The target is SH3 domain-binding glutamic acid-rich-like protein.

Target sequence: MVIKVFVATSSGSTAIKKKQQEVVGFLEANKIDFQQMDIAGDEDNRKWMRENVPGEKKPQNGIPLPPQIFNEERYCGDFESFFSAKEENIIYSFLGLAPPPGTKACYHGSS

Starting minibinder sequence: GPPPAVEYFNIDGKKYYVEGWDQLLMLLEENGIKIKELYDLIKKGIKEKDEKEIEKILKEAFKVFKEYLNQ

A model of the two together, with the target as the first chain:
């Protein structure tokens, strides 16, 4: 399973850059394999993200904000969902990954 | 931190809040808008590495787009 994080690698927004770095930094710190998918310079990634983020998660009349997190083609969530999963200690369930050895899997139904 | 380059657009009664290149590009693509000067600024900004220059180019892009919308 490959985690894909859609990001704008060239963005004018400090708030978006910080959110993107928090997601990417968490995955790196926990040695979770992932692909970073640029949506600023790559038209195909931008189109794919827009087509695959659920309609109810598209603010601004269908324009989703990065970062957006997928497990292969399965939608995991946006930054707010990621942050909530971290606070609830269910991040591996959120990503659709097996928990690390010695932890309890605390999974609640998705959105 | 530095103030974000953030802009608000109203297109045919639909409201858009844009903070970066990705959102601006998606807005243009969704609305079928093709403005050469604007896309040239976007290409320039995407290649830029200096955060101050990126913000400056993005603000110029917002200005060009607002002028287009106000004709």
């Amino acid at each position: 399973m490959v985690i894909k994080v859609f990001v704008a690698t060239s963005s004018g927004s400090t708030a978006i850059k910080k959110k993107q770095q928090e997601v990417v930094g968490f995955l790196e710190a926990n040695k979770i394999d992932f692909q970073q998918m640029d949506i600023a310079g790559d038209e195909d990634n931008r189109k794919w993200m827009r087509e695959n983020v659920p309609g109810e998660k598209k603010p601004q009349n269908g324009i989703p904000l990065p970062p957006q997190i997928f497990n292969e083609e399965r939608y995991c969530g946006d930054f707010e969902s990621f942050f909530s999963a971290k606070e609830e200690n269910i991040i591996y369930s959120f990503l659709g990954l097996a928990p690390p050895p010695g932890t309890k899997a605390c999974y609640h139904g998705s959105s | 931190g530095p103030p974000p380059a953030v802009e608000y657009f109203n297109i045919d009664g639909k409201k858009y809040y844009v903070e970066g290149w990705d959102q601006l590009l998606m807005l243009l693509e969704e609305n079928g808008i093709k403005i050469k000067e604007l896309y040239d600024l976007i290409k320039k900004g995407i290649k830029e590495k200096d955060e101050k220059e990126i913000e400056k180019i993005l603000k110029e892009a917002f200005k060009v787009f607002k002028e287009y919308l106000n004709q």

All structures and binding outcomes below were predicted by computation, and none was measured.

## Step 1: E19N

Binder E19, on strand 2, hydrogen-bonded to target S13 and lay against both S13 and I16. The E19N variant was predicted to bind worse than the baseline. No reliable bound arrangement emerged, but the shorter, neutral asparagine may have failed to reach that serine.

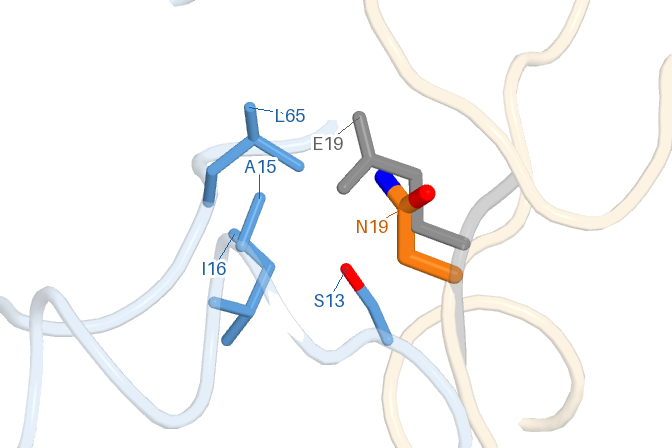
E19N beside target S13, A15, I16 and L65, with the old side chain gray, the new one orange and target residues blue. Throughout, dashed lines are the polar contacts of just the one model drawn; some don't hold up in repeat predictions, and the text doesn't count them.

## Step 2: L25V+E29R

On binder helix 1, L25 rested against target R46, while E29 formed salt bridges with target R46 and R50, close to target E43. With L25V+E29R in place, modelled binding was weaker. The variant could not be placed confidently. Arginine probably repelled the target's arginines, though valine's shorter reach may also have mattered.

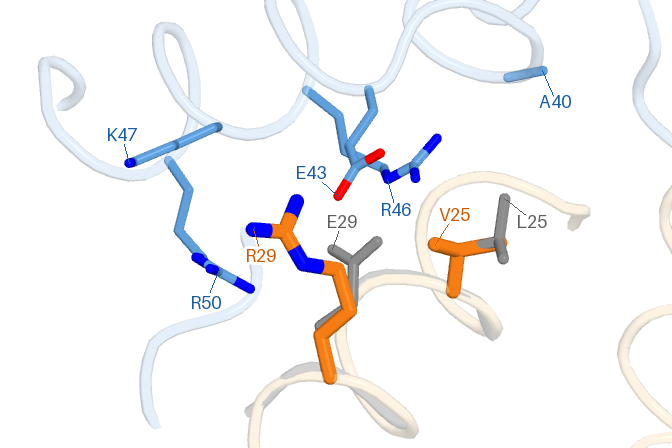
L25V+E29R laid onto the baseline pose, near target E43, R46 and R50.

## Step 3: K15R+L58A

Binder K15, on strand 2, made a backbone hydrogen bond to target N61, and L58, on helix 3, grazed target G12. Predicted binding improved, and K15R+L58A became the baseline. R15 kept the backbone bond, while A58 had no steady contact. Binder D22, Q23 and E51 lost contacts with target P66, I63 and K17, respectively. These changes did not explain the gain, and neither edit could be credited alone.

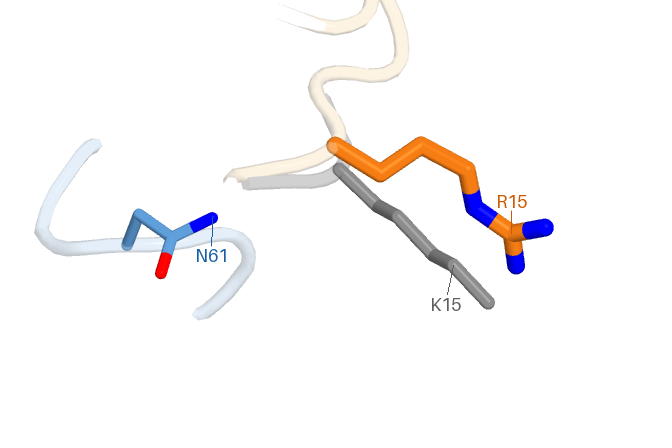
K15R beside target N61.

## Step 4: W21Y

Binder W21, on helix 1, now only brushed target S10. W21Y weakened computed binding. The tyrosine's contacts were uncertain, leaving the cause unclear; the smaller ring may have fitted poorly among its existing neighbours.

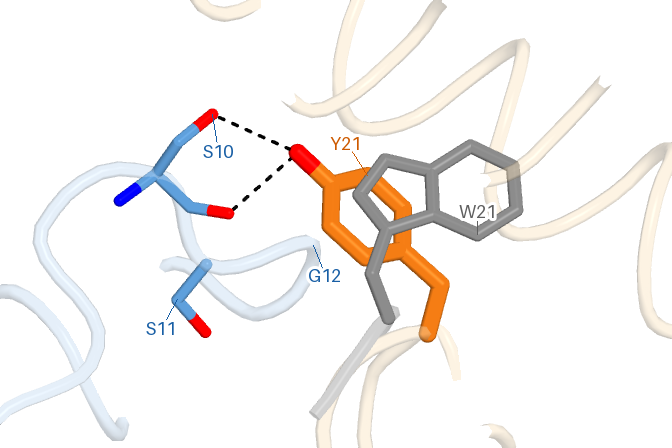
W21Y beside target S10, S11 and G12.

## Step 5: Y17K+W21H+L25Y

Binder Y17, on strand 2, made a backbone hydrogen bond to target Q60, W21 grazed target S10, and L25 leaned on target R46. The triple variant was predicted to bind far worse. It had no dependable placement, and the loss could not be divided among the edits.

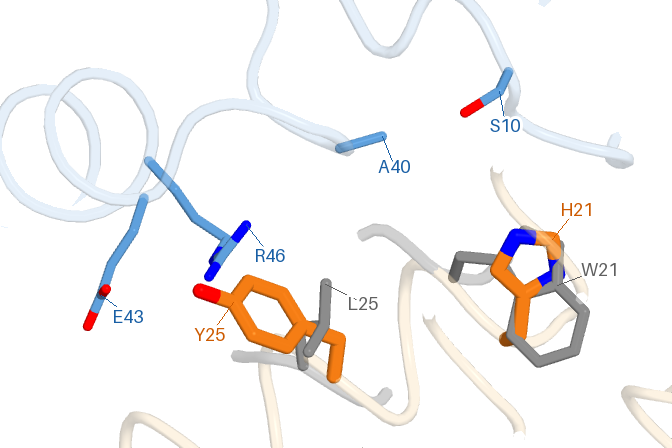
W21H+L25Y laid onto the baseline pose, near target S10, A40 and R46.

## Step 6: R15Q+Q23Y

Binder R15 had a backbone hydrogen bond to target N61, and Q23, on helix 1, lay against target L65. With R15Q+Q23Y in place, expected binding was much weaker. The new contacts were unresolved. Since backbone bonds often tolerate side-chain changes, crowding by tyrosine seemed the likelier cause.

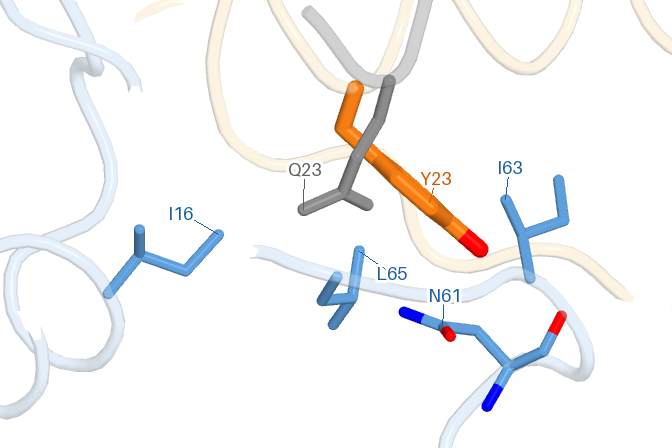
Q23Y among target I16, N61, I63 and L65.

## Step 7: P3F+M26F+F65L

Binder loop residue P3 skimmed target G12 and S13, while M26, on helix 1, nestled among target R46, M49, R50 and I63. Binder F65, on helix 3, had no steady target contact. Computed binding deteriorated sharply versus the baseline, with no trustworthy complex. A rigid ring may not have fitted where flexible methionine did, although the other edits could have contributed.

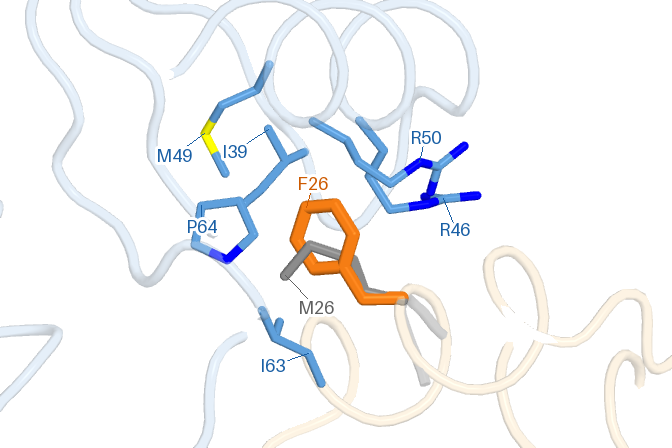
M26F among target R46, M49, R50 and I63.

## Step 8: L25Y

Binder L25 sat against target R46. L25Y greatly weakened predicted binding. No clear binding mode emerged, but leucine plausibly suited the arginine's nonpolar stem better than a bulky ring did. This edit could therefore have been enough to cause the loss in step 5.

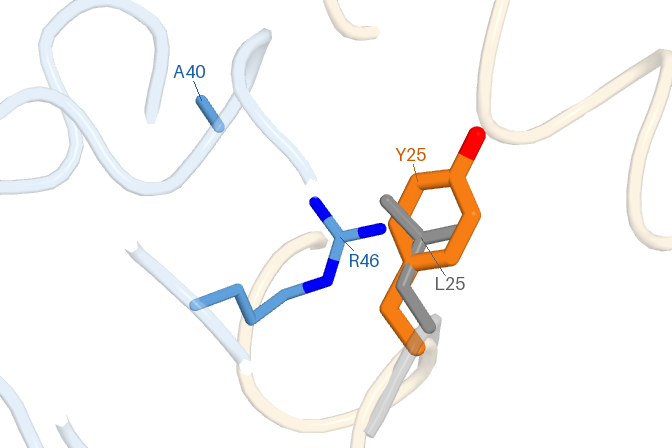
L25Y beside target A40 and R46.

## Step 9: W21N+D22Y+I46N

Binder W21 grazed target S10, and its helix neighbour D22 touched target A8, I39 and A40. Binder I46, on helix 2, lightly met target S10 and A40. The variant was predicted to bind far worse. Its position was uncertain; tyrosine may have overfilled the aspartate's site, while both asparagines removed nonpolar surface.

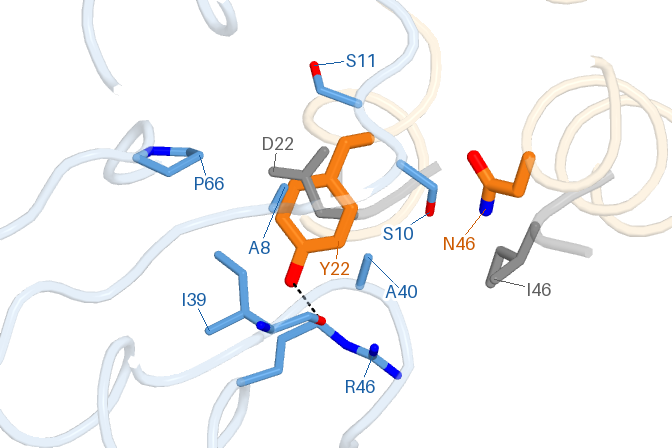
D22Y+I46N near target A8, S10, I39 and A40.

## Step 10: L27R

Binder L27, on helix 1, made only marginal contact with target I63. With L27R in place, modelled binding was far weaker. No reliable complex resulted, and so light a contact hardly explained the loss. Introducing a charge may have disturbed the binder's own packing.

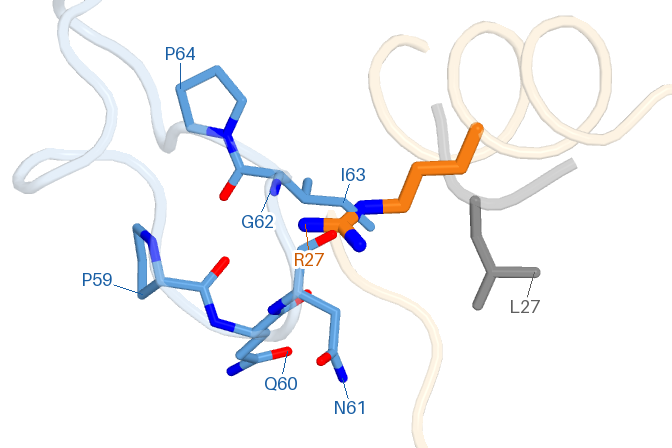
L27R laid onto the baseline pose, near target N61, G62 and I63.

## Step 11: Y16I+E30W

Binder Y16, on strand 2, rested on target N61 and I63, and E30, on helix 1, formed a salt bridge with target R50. Predicted binding fell far below the baseline. The variant's contacts could not be established, but losing the aromatic face, the negative charge or both was a plausible cause.

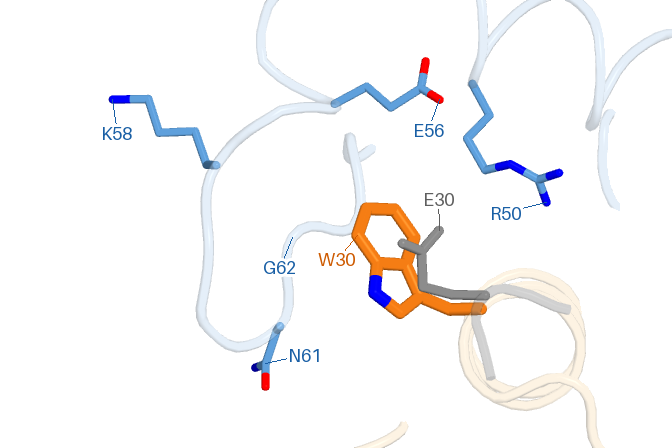
E30W near target R50, E56, K58 and N61.

## Step 12: P2A+M26I

Binder loop residue P2 brushed target T14, and M26 contacted target R46, M49, R50 and I63. P2A+M26I weakened computed binding. A2 made no steady contact, and I26 lost target M49 while keeping the other partners. Binder D22 and E30 gained packing against target P66 and R50, respectively. Branched isoleucine probably lacked methionine's reach, though its effect was not isolated.

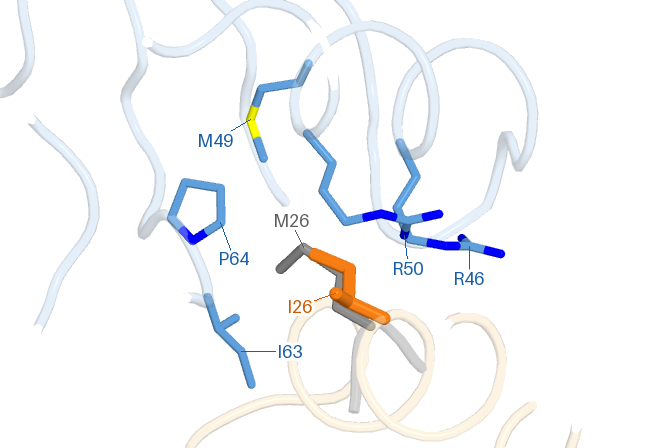
M26I among target R46, M49, R50 and I63.

## Step 13: W21Y+D22A+Q23A

On binder helix 1, W21 grazed target S10, D22 met target A8, I39 and A40, and Q23 lay against target L65. The variant was predicted to bind better and became the baseline.

Y21 hydrogen-bonded to target S10, including its backbone, lay along target S10, S11 and G12, and formed a backbone-to-backbone bond with S11. A22 touched target I39, and A23 just reached target I63 and L65. Binder Y17 gained contact with target L65, and E19 with target I16. Because W21Y alone had fared worse, the alanines may have made room for the tyrosine and strand 2 to settle against the target.

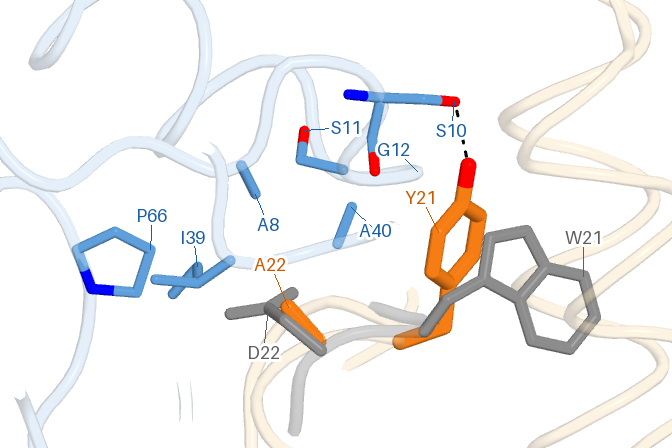
W21Y+D22A near target S10, S11, G12 and I39.

## Step 14: A58L

Binder A58 now rested against target G12, and A58L restored the starting residue. With leucine in place, expected binding was far stronger, and the edit was carried forward. L58 still touched target G12. Binder I46 gained a backbone hydrogen bond to target S10, while Y21 lost its packing against that serine. Leucine probably filled the space beside glycine, which has no side chain. Its removal in step 3 had come with another edit, when it only grazed the target, so its value may have depended on context.

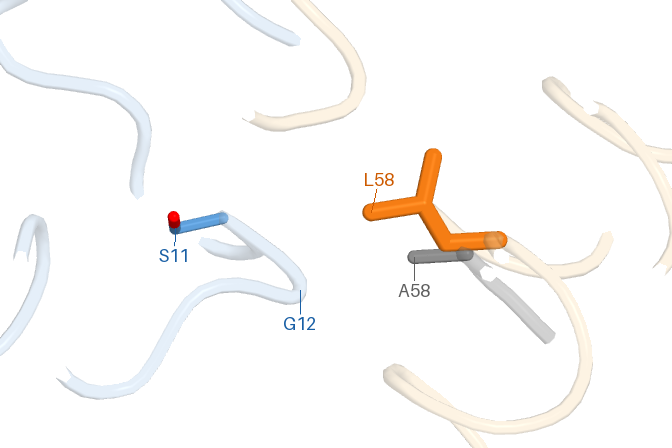
A58L beside target S11 and G12.

## Step 15: L58Q

Binder L58 lay against target G12. With L58Q, computed binding deteriorated steeply versus the baseline. Glutamine kept that contact, and binder G45 gained a backbone hydrogen bond to target S10, so the contacts alone did not explain the drop. Burying a polar amide in place of leucine may have been costly.

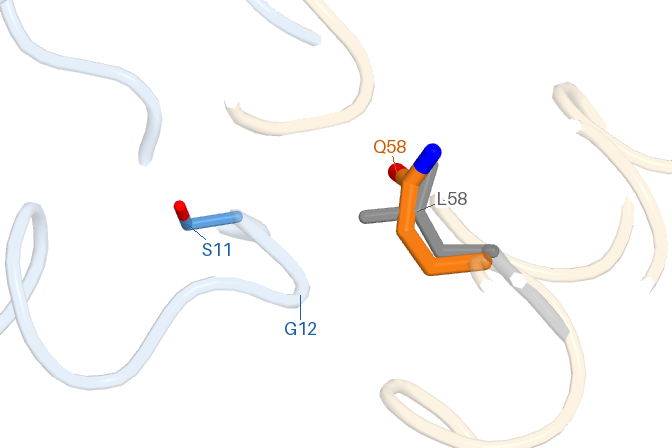
L58Q beside target S11 and G12.

## Step 16: P4S+E29H+E51Y

Binder loop residue P4 touched target A15. Binder E29 formed salt bridges with target R46 and R50, and E51, on helix 3, with target K17. P4S+E29H+E51Y greatly weakened predicted binding. No convincing bound arrangement remained. Removing charge pairs at separate sites was a likely cause, possibly compounded by a more flexible loop.

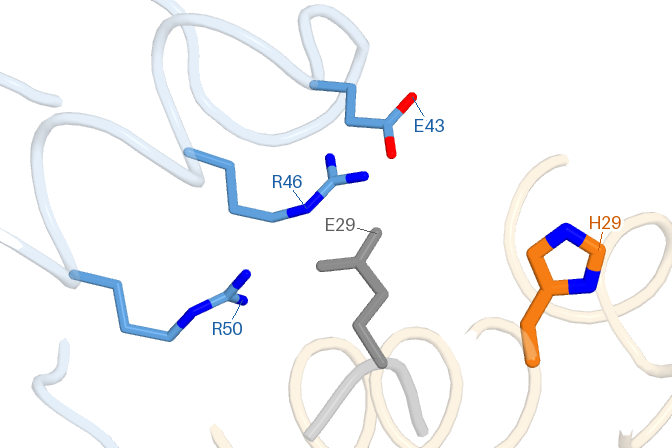
E29H laid onto the baseline pose, near target E43, R46 and R50.

## Final design

The best design came from step 14 and differed from the start by K15R+W21Y+D22A+Q23A. It was predicted to bind far better than the start, with a confidently modelled interface.

Final sequence: GPPPAVEYFNIDGKRYYVEGYAALLMLLEENGIKIKELYDLIKKGIKEKDEKEIEKILKEAFKVFKEYLNQ

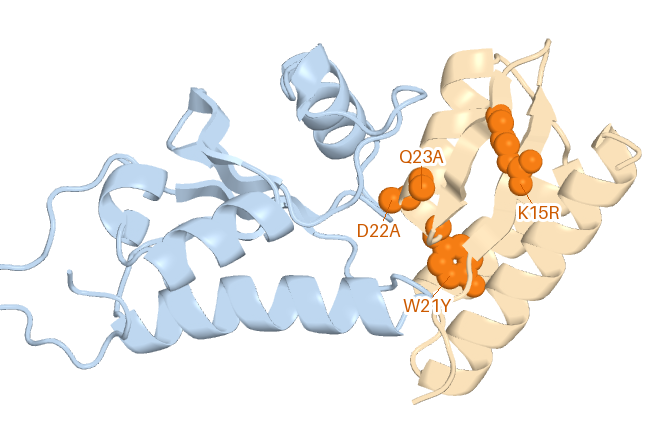
The whole final complex, with the target pale blue, the binder pale orange and side chains that differ from the start as orange spheres.

## What the predictions favored

Around target R46, M49 and R50, the predictions favored medium-sized nonpolar side chains beside an acid: binder L25, flexible M26 and E29. Binder E51 supplied another acid opposite target K17. On strand 2, aromatic Y16 and Y17 covered target N61, I63 and L65, while E19 reached target S13 and was preferred to asparagine.

At the target's S10 to G12 loop, they favored nonpolar L58 on the binder, with I46 contributing a backbone bond. Binder Y21 was favored there only when accompanied by small residues, A22 and A23.

The clearest edits to avoid, each tested alone, were E19N, L25Y, L27R and L58Q. Variants with aromatic rings at binder positions 22, 23 or 26, or without the acid at 29, also had weaker predicted binding, though those edits were never separated from their companions.